Student: The target is an oomycete non-specific serine/threonine protein kinase.

Target sequence: MDNFEQLQLLGRGGYASVFLVRSNNSDELFALKRIPRSKIVTEQQKARLEAEKSIVLVIRSPFLCRGFQIFETTEEVSILQEFVDGRALYECVWKYKDTGRFPEDVAKFFAAQLVLALRDLHANGYIHRDFKSGNVLVGKDGFAKVIDFGLSKRVFSDGKDGNGAGRTQSVCGTHFVMAPEMFFKQAYGVEIDWWSLGVVIYEMVMGHPPWGYQCPTDTTTDEYFQRIKRSADHPFHGQVETIVSSLSPDLRSLICALLQINPHERLGTNGASEVMNHVWFNDVDWEQFETNQDSIVVPYDFNEDYNAARVRTPPGQHNRKESLSSAESIDPEDNTKYFADF

Starting minibinder: SKFPDSVLKIIYNVLEKQAKKAKKTSEKRQLVEYVIGRLAYFLEQMKDSGMENYDEYVKKLRKIAKKFEKAKTDEELKELIKELKDFIDELLQ

Predicted structure:
């Protein structure tokens, strides 16, 4: 029987907890995703678990988190998987330099890996359905892996899983990456993940997803998606001109092609090769990413942590009322309980 | 923790730097929308973190966003820039 020492909690979600564990045999570190059997009751919950197990155990991709073993007890099912010692992609973006957004060469480096991640997932008949920067870990070596397949679904192009011809219909996932056809309860396929990639690339270079000022939770999802419907062709409209003009026309073209509201016109609908062949990627050596990552000059320094001290407060502003003399709560989050989402 | 104070300080510094450059009303409008977008995304990521006064902060940002949707004049946009600075200062408390 494998012997593992549980070291610390890495994250907790709605029905699973993930722990850092060490093998007593090899001293190697792993992530152990522990799922109480009380959370695997419905047929849908069981199907999601089987999809997640199949993805991590069967698919071999340097861009997808790998699973090694399943443990089962009367109380829980556990998935032993690769430990990525790193940060979520959105954290890497937000901490980047003094801007909180990536330059194009850094964004392209990550985007290329995410295209290949989606290619590999889709080639095996799965849709991610919750593809967001929070589900991408950047390791200390600067390379990215897609994690958490708990909302993924198998759709065969000629099979009976899902809705036949590679389609399904259920609504799930995170609203700010959700493709319009999912929200409008239409049948959908892999093209929803290409929409979500467009959102992630936009976020990398802008520091926020498109249409993000719908933060208030009381704003209805209908109102949010009506804005998308009106604005999808123009995701840069109304944005800061100095930021937008710093983006190449090729990048803006890629993002607009991925954020097509009509899934039949969306880049990637006919396969990942459509995305890989977009002009913005012309200088990418795709084979190097797949087979020779050690030779890539990584344009991102994982160990360089930006902090606000590198962006000096302008004279005079520091001395004014900014003084934390706000009439609101004075004590910082000492009394706030943080629960890390995985 | 997912969102240290340094993230809010970056947003504040971008607002300050760009406000100095924004001469036209349209540039101020773009800046206000950008900062609202960054703050909305920040609050979205804090949604399940146990952040104290989260709902109050969401309501305040919504009020700012509604004022922005109605704002037409340079002076209204200057006021929104000030409101955003004050809001970020409040979040940093």
């Amino acid at each position: 029987m494998d012997n593992f020492e549980q070291l610390q909690l890495l994250g907790r979600g709605g029905y699973a907890s993930v722990f850092l564990v060490r093998s007593n045999n090899s001293d190697e570190l792993f992530a152990l995703k522990r799922i109480p059997r009380s959370k695997i009751v419905t047929e849908q919950q069981k199907a999601r678990l089987e999809a997640e197990k199949s993805i991590v155990l069967v698919i071999r991709s340097p861009f997808l988190c790998r699973g090694f073993q399943i443990f089962e007890t009367t109380e829980e099912v556990s998935i032993l998987q690769e430990f990525v010692d790193g940060r979520a992609l959105y954290e890497c973006v937000w901490k980047y330099k003094d801007t909180g957004r990536f330059p194009e060469d850094v964004a392209k480096f990550f985007a290329a890996q995410l295209v290949l991640a989606l290619r590999d997932l889709h080639a095996n008949g799965y849709i991610h359905r919750d593809f967001k920067s929070g589900n991408v870990l950047v390791g200390k070596d600067g390379f990215a892996k897609v994690i958490d397949f708990g909302l993924s679904k198998r759709v065969f192009s000629d099979g009976k899983d899902g809705n036949g011809a590679g389609r399904t219909q259920s609504v799930c996932g995170t609203h700010f990456v959700m493709a319009p056809e999912m929200f409008f309860k239409q049948a959908y396929g892999v093209e929803i993940d290409w929409w979500s990639l467009g959102v992630v690339i936009y976020e990398m270079v802008m520091g926020h997803p498109p249409w993000g000022y719908q933060c208030p939770t009381d704003t209805t999802t209908d109102e949010y998606f009506q804005r998308i419907k009106r604005s999808a062709d123009h995701p840069f409209h109304g944005q800061v001109e100095t930021i937008v003009s710093s983006l190449s026309p090729d990048l803006r073209s890629l993002i607009c092609a991925l954020l097509q509201i009509n899934p039949h016109e969306r880049l990637g609908t006919n396969g990942a090769s459509e995305v890989m062949n977009h002009v913005w990627f012309n200088d990418v050596d795709w084979e190097q990413f797949e087979t020779n990552q050690d030779s890539i000059v990584v344009p991102y320094d994982f160990n360089e942590d930006y902090n606000a001290a590198r962006v000096r407060t302008p004279p005079g502003q520091h001395n004014r009322k900014e003084s934390l003399s706000s009439a609101e709560s004075i004590d910082p989050e000492d009394n706030t309980k943080y629960f890390a989402d995985f | 923790s997912k969102f240290p104070d340094s993230v809010l300080k970056i947003i504040y510094n971008v607002l300050e730097k760009q406000a100095k450059k924004a001469k036209k009303t349209s540039e101020k409008r773009q800046l206000v929308e950008y900062v609202i977008g960054r703050l909305a995304y920040f609050l979205e990521q804090m949604k399940d973190s146990g952040m104290e006064n989260y709902d109050e902060y969401v309501k305040k940002l919504r009020k700012i966003a509604k004022k922005f949707e109605k704002a037409k004049t340079d002076e209204e946009l200057k006021e929104l820039i000030k409101e955003l600075k004050d809001f970020i200062d409040e979040l940093l408390q």

Tutor: All structures and binding effects here are predicted, not measured.

Student: Is the binder mutant I36Y/F42E predicted to strengthen or weaken binding?

Tutor: To weaken it greatly, so the starting design remains the reference, our best so far. In its second helix, I36 rests against target Y213 and F42 against target W94. The mutant cannot be placed reliably. A charge beside tryptophan or crowding at Y213 could be responsible.

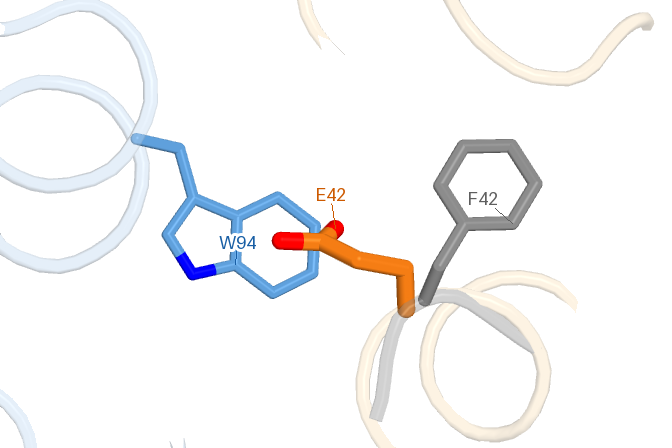
F42E beside target W94, overlaid on the earlier pose, with the old side chain gray, the new orange and target residues blue. The close-ups each come from a single predicted structure, whose polar contacts are dashed; the description keeps to bonds found in a majority of the models.

Student: Does V14Q/A40G disrupt association?

Tutor: No, predicted association is unaffected, and the reference stays. In the binder's first helix, V14 grazes target D98 and T99, while glutamine hydrogen-bonds to T99's backbone. In the second, glycine loosens position 40's contact with target C215, and R38 loses its own bond to T99 as the binder moves. These changes may cancel.

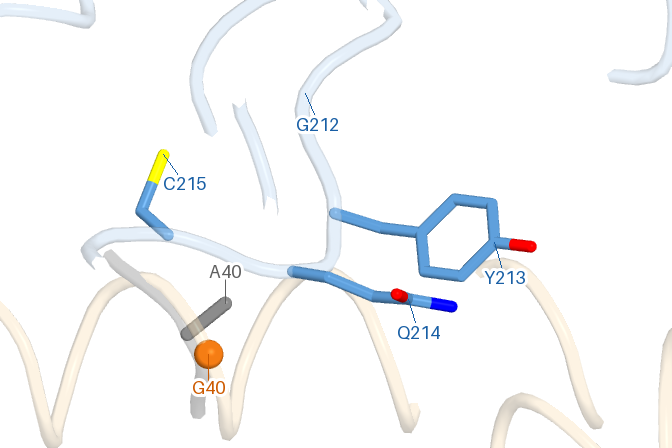
A40G with target Y213 and C215.

Student: Does V7M/Y41S impair binding?

Tutor: Yes, predicted binding is severely impaired, with no dependable placement. Binder V7 touches target W94, while binder Y41 nestles among target W94, F176, H208 and P209 and hydrogen-bonds to E203. Losing that ring is the likelier cause, though V7M may contribute.

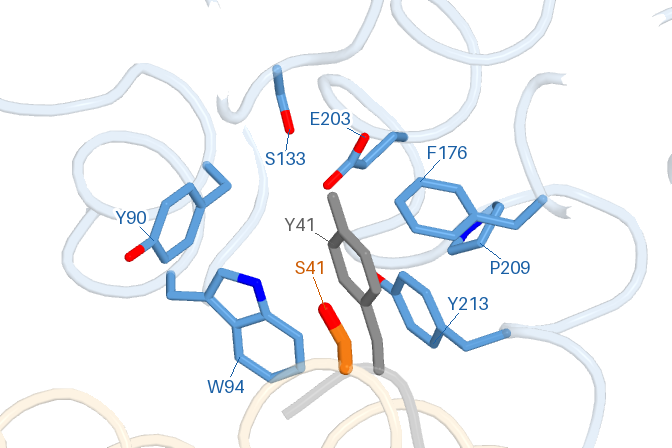
Y41S with target W94, F176, E203 and P209.

Student: Should E52L strengthen or weaken binding?

Tutor: Neither; predicted binding stays about the same. The binder repositions, but neither side chain at this loop position makes lasting contact with the target.

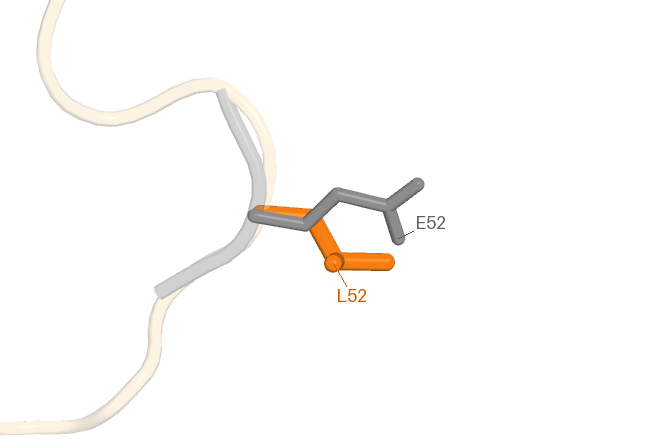
E52L, with the old binder overlaid on the new pose and no target residue nearby.

Student: Does R62K disrupt association?

Tutor: No, predicted association is promoted, and this becomes the reference. In the binder's third helix, both residues form a salt bridge with target D218, but lysine lies against target P216 rather than D218. Its slimmer tip may suit the adjusted placement.

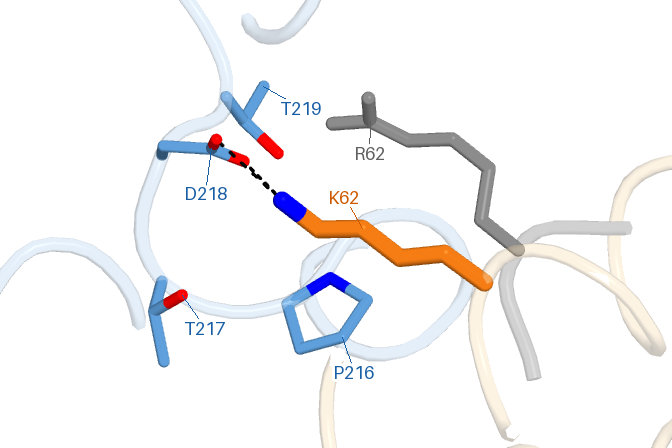
R62K with target P216 and D218.

Student: Does Q45F impair binding?

Tutor: Yes, modelled binding is impaired, so we keep glutamine. On the binder's second helix, phenylalanine retains contact with target Y90 and W94 and adds F176, but the binder moves and its K62 loses the salt bridge. Perhaps a rigid ring fits this aromatic patch only at a cost elsewhere.

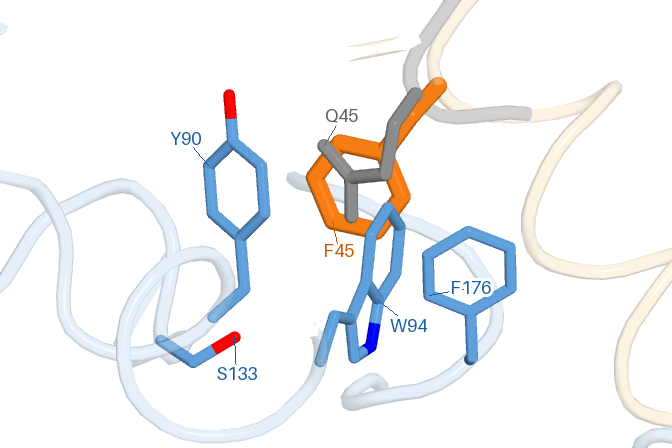
Q45F with target Y90, W94 and F176.

Student: Is E44M/F68H expected to strengthen or weaken binding?

Tutor: To strengthen it, so both substitutions join the reference. Binder position 44 meets target F176 before and after, and methionine plausibly suits that ring better than a carboxylate. Position 68, in the third helix, has no stable contact either way. The binder resettles, bringing its V14 against target T99 and breaking its K62 salt bridge, which therefore seems dispensable. Neither substitution can take sole credit.

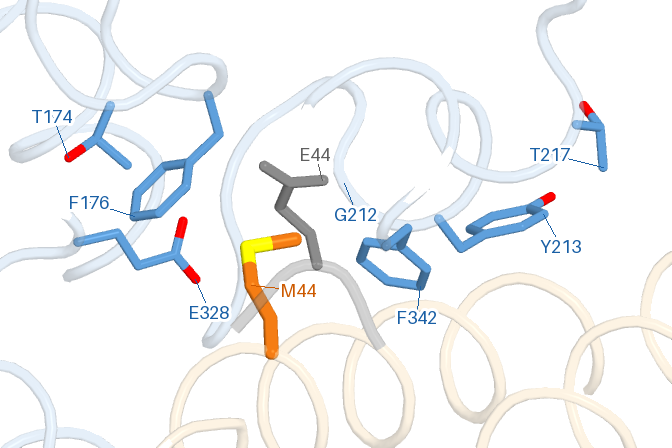
E44M with target F176 and surrounding residues.

Student: Does A40M/V58Y disrupt association?

Tutor: No, computed association is unaffected, and neither is kept. Binder position 40 still touches target Y213 but loses F342, as does position 58 in the third helix. Those contacts with the target's last residue may matter little.

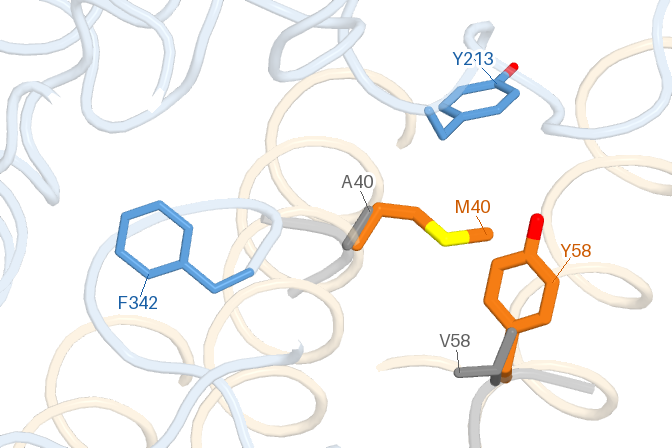
A40M/V58Y with target Y213 and F342.

Student: Does Y41F/K47G impair binding?

Tutor: No, predicted binding is left intact, and the reference stands. Binder F41 loses the hydrogen bond to target E203 but keeps tyrosine's neighbours and adds target Y90. The binder's loop residue K47 only brushes target E328 and D341, contacts glycine drops, while binder L61 moves against target F342. Set beside the serine mutant, this suggests the ring matters more than its hydroxyl.

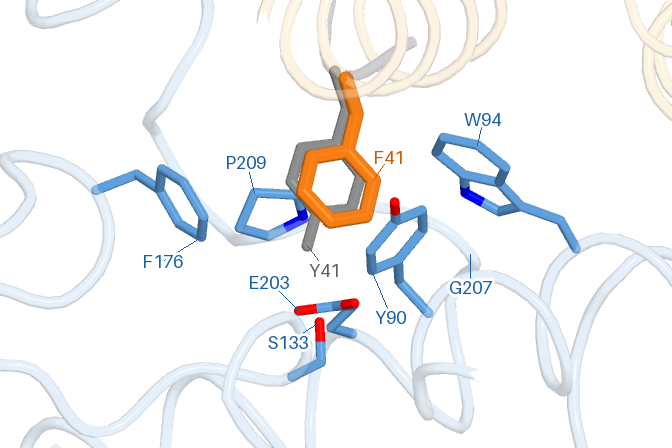
Y41F with target Y90, W94, F176 and E203.

Student: Does K47M strengthen or weaken predicted binding?

Tutor: Neither. The binder moves, trading glancing contacts with target E328 and D341 for an equally faint one with R320.

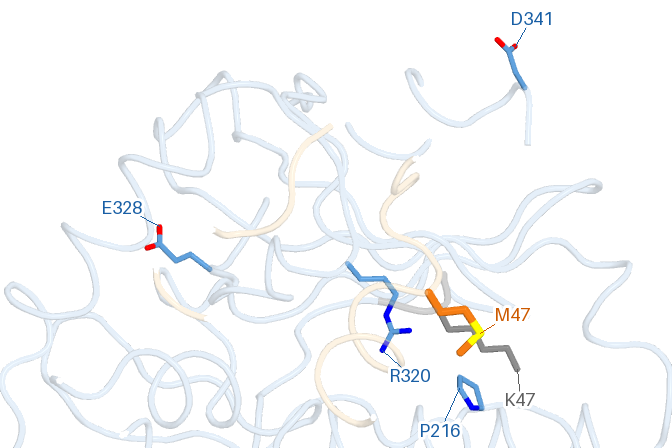
K47M with target R320, E328 and D341.

Student: Does Q30S/G37N disrupt association?

Tutor: No, association is predicted to improve, and both second-helix substitutions enter the reference. Binder G37 hardly reaches target H208 and Y213, whereas asparagine lies against H208 and G212 and hydrogen-bonds to Y213's backbone, apparently filling a gap. Binder S30 keeps contact with target V240, gives up Q239, and bonds to the backbone of G238 instead of E241. In the new placement, binder Q18 also bonds to target T242.

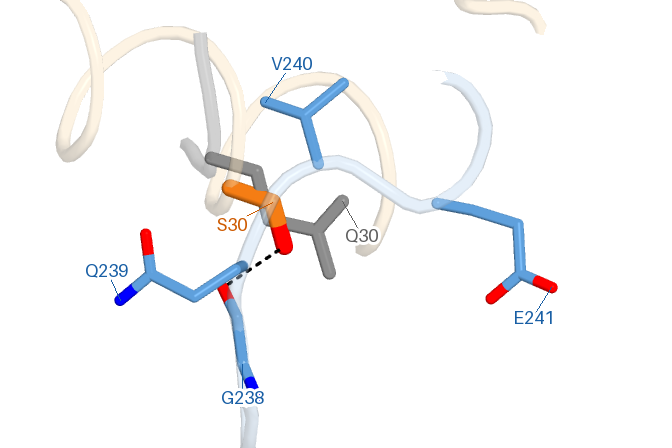
Q30S with target G238, Q239, V240 and E241.

Student: Does A40S/Q45K impair binding?

Tutor: No, modelled binding holds, without a gain. Binder S40 stays against target Y213 and adds F342, and binder K45 meets target Y90 and W94 as glutamine does. Binder N37 loses contact with target G212.

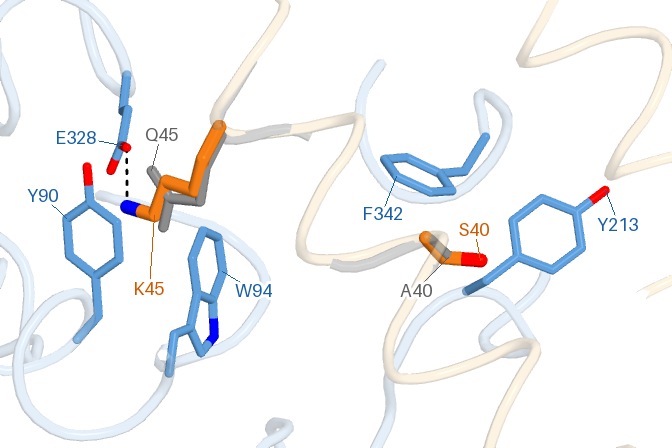
A40S/Q45K with target Y90, W94, Y213 and F342, the old binder overlaid on the new pose.

Student: Is S30Q/E90S predicted to strengthen or weaken binding?

Tutor: Neither, so the reference stays. Restored binder Q30 regains its bond to target E241's backbone, binder A40 leaves target Y213, and position 90 in the fourth helix makes no lasting contact either way. This hints that G37N drives the earlier gain, although E90S clouds the comparison.

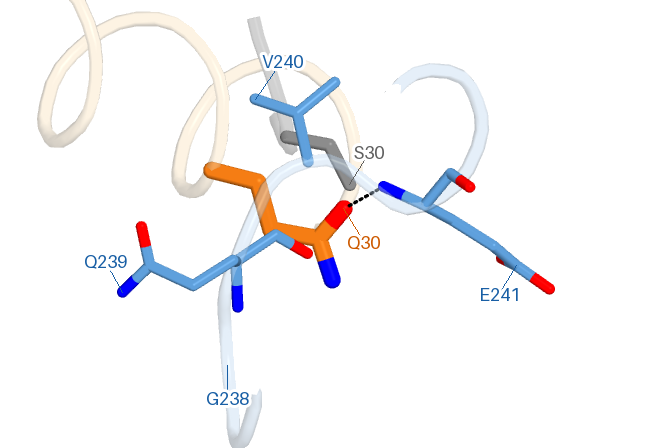
S30Q with target G238, Q239, V240 and E241.

Student: Does Q45K alone disrupt association?

Tutor: No, predicted association is unaffected. Lysine keeps the contacts with target Y90 and W94, probably through its hydrocarbon stem. It approaches the like charge of target K132 without an evident net penalty.

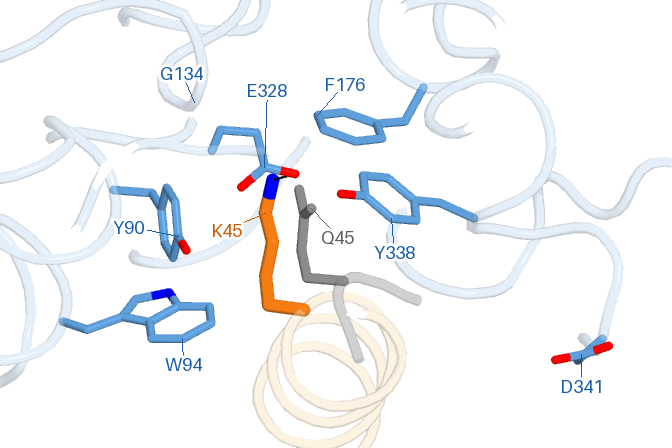
Q45K with target Y90, W94 and F176.

Student: Does A40S alone impair binding?

Tutor: No, computed binding is about the same. Serine, small like alanine, still touches target Y213. The binder adjusts so that its N37 also leans on Y213, with no clear benefit.

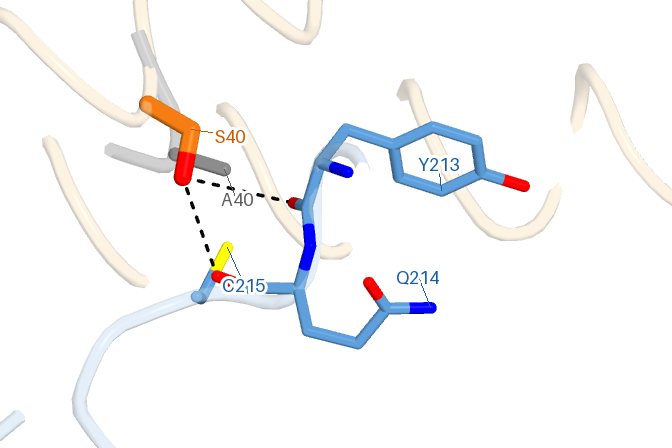
A40S with target Y213, Q214 and C215.

Student: Should K17Y/F42Y strengthen or weaken binding?

Tutor: It is predicted to weaken it, so neither is kept. Binder K17, in the first helix, forms a salt bridge with target D98, while tyrosine finds no stable partner. Binder Y42 still meets target W94, and binder N37 loses target G212. The missing charge pair is a plausible cause, but the added hydroxyl at 42 could also hurt.

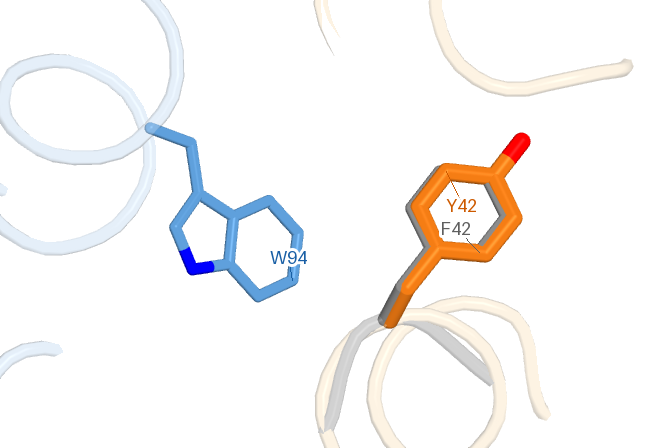
F42Y beside target W94, with the old binder overlaid on the new pose.

Student: Does S49T impair binding?

Tutor: No, predicted binding is left intact, and the reference is unchanged. Neither residue in this binder loop engages the target consistently.

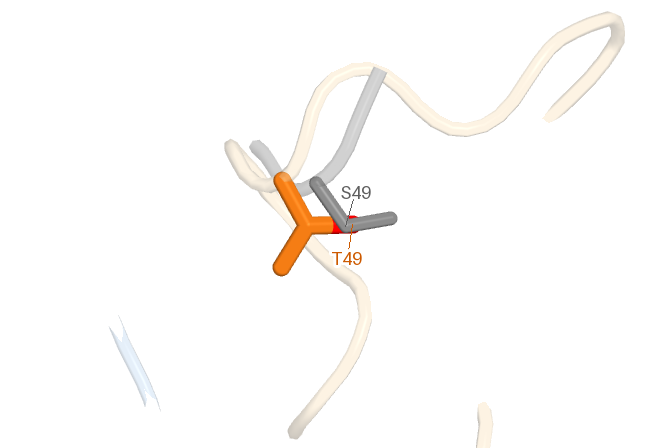
S49T, with no target residue close enough to show.

Student: Which design is best overall?

Tutor: The one carrying Q30S/G37N/E44M/R62K/F68H. It is predicted to bind far better than the start, with a confidently modelled interface.

Final sequence: SKFPDSVLKIIYNVLEKQAKKAKKTSEKRSLVEYVINRLAYFLMQMKDSGMENYDEYVKKLKKIAKKHEKAKTDEELKELIKELKDFIDELLQ

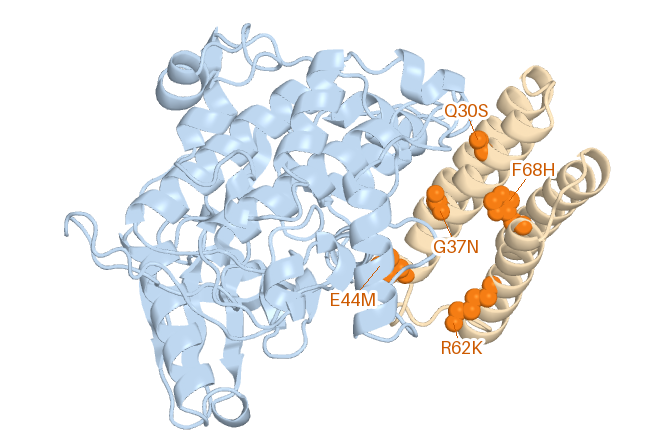
The final complex, with the target pale blue, the binder pale orange and substituted side chains as orange spheres.

Student: What does this target want from a binder?

Tutor: The predictions favor an interface built on the binder's second helix. It presents an aromatic ring at 41 to target W94, F176, H208 and P209, phenylalanine at 42 to W94, and isoleucine at 36 to Y213. A nonpolar side chain at 44 probably suits target F176, and asparagine at 37 the backbone of target Y213. Binder Y34 and R38 also bond to the target's backbone, though neither is varied here.

On the flanks, the favored design sets hydrophobic first-helix residues against target W94, K95 and T99, with binder K17 facing target D98. It has lysine rather than arginine at 62, although the final contacts do not explain that preference. Binder positions 30, 40, 47, 49 and 52 appear tolerant, and 45 accepts flexible, polar glutamine or lysine.

The predictions argue against phenylalanine at 45. They also disfavor I36Y/F42E, V7M/Y41S and K17Y/F42Y, where the likely lessons, drawn only from paired substitutions, are to keep acid away from position 42, retain the ring at 41 and preserve the positive charge at 17.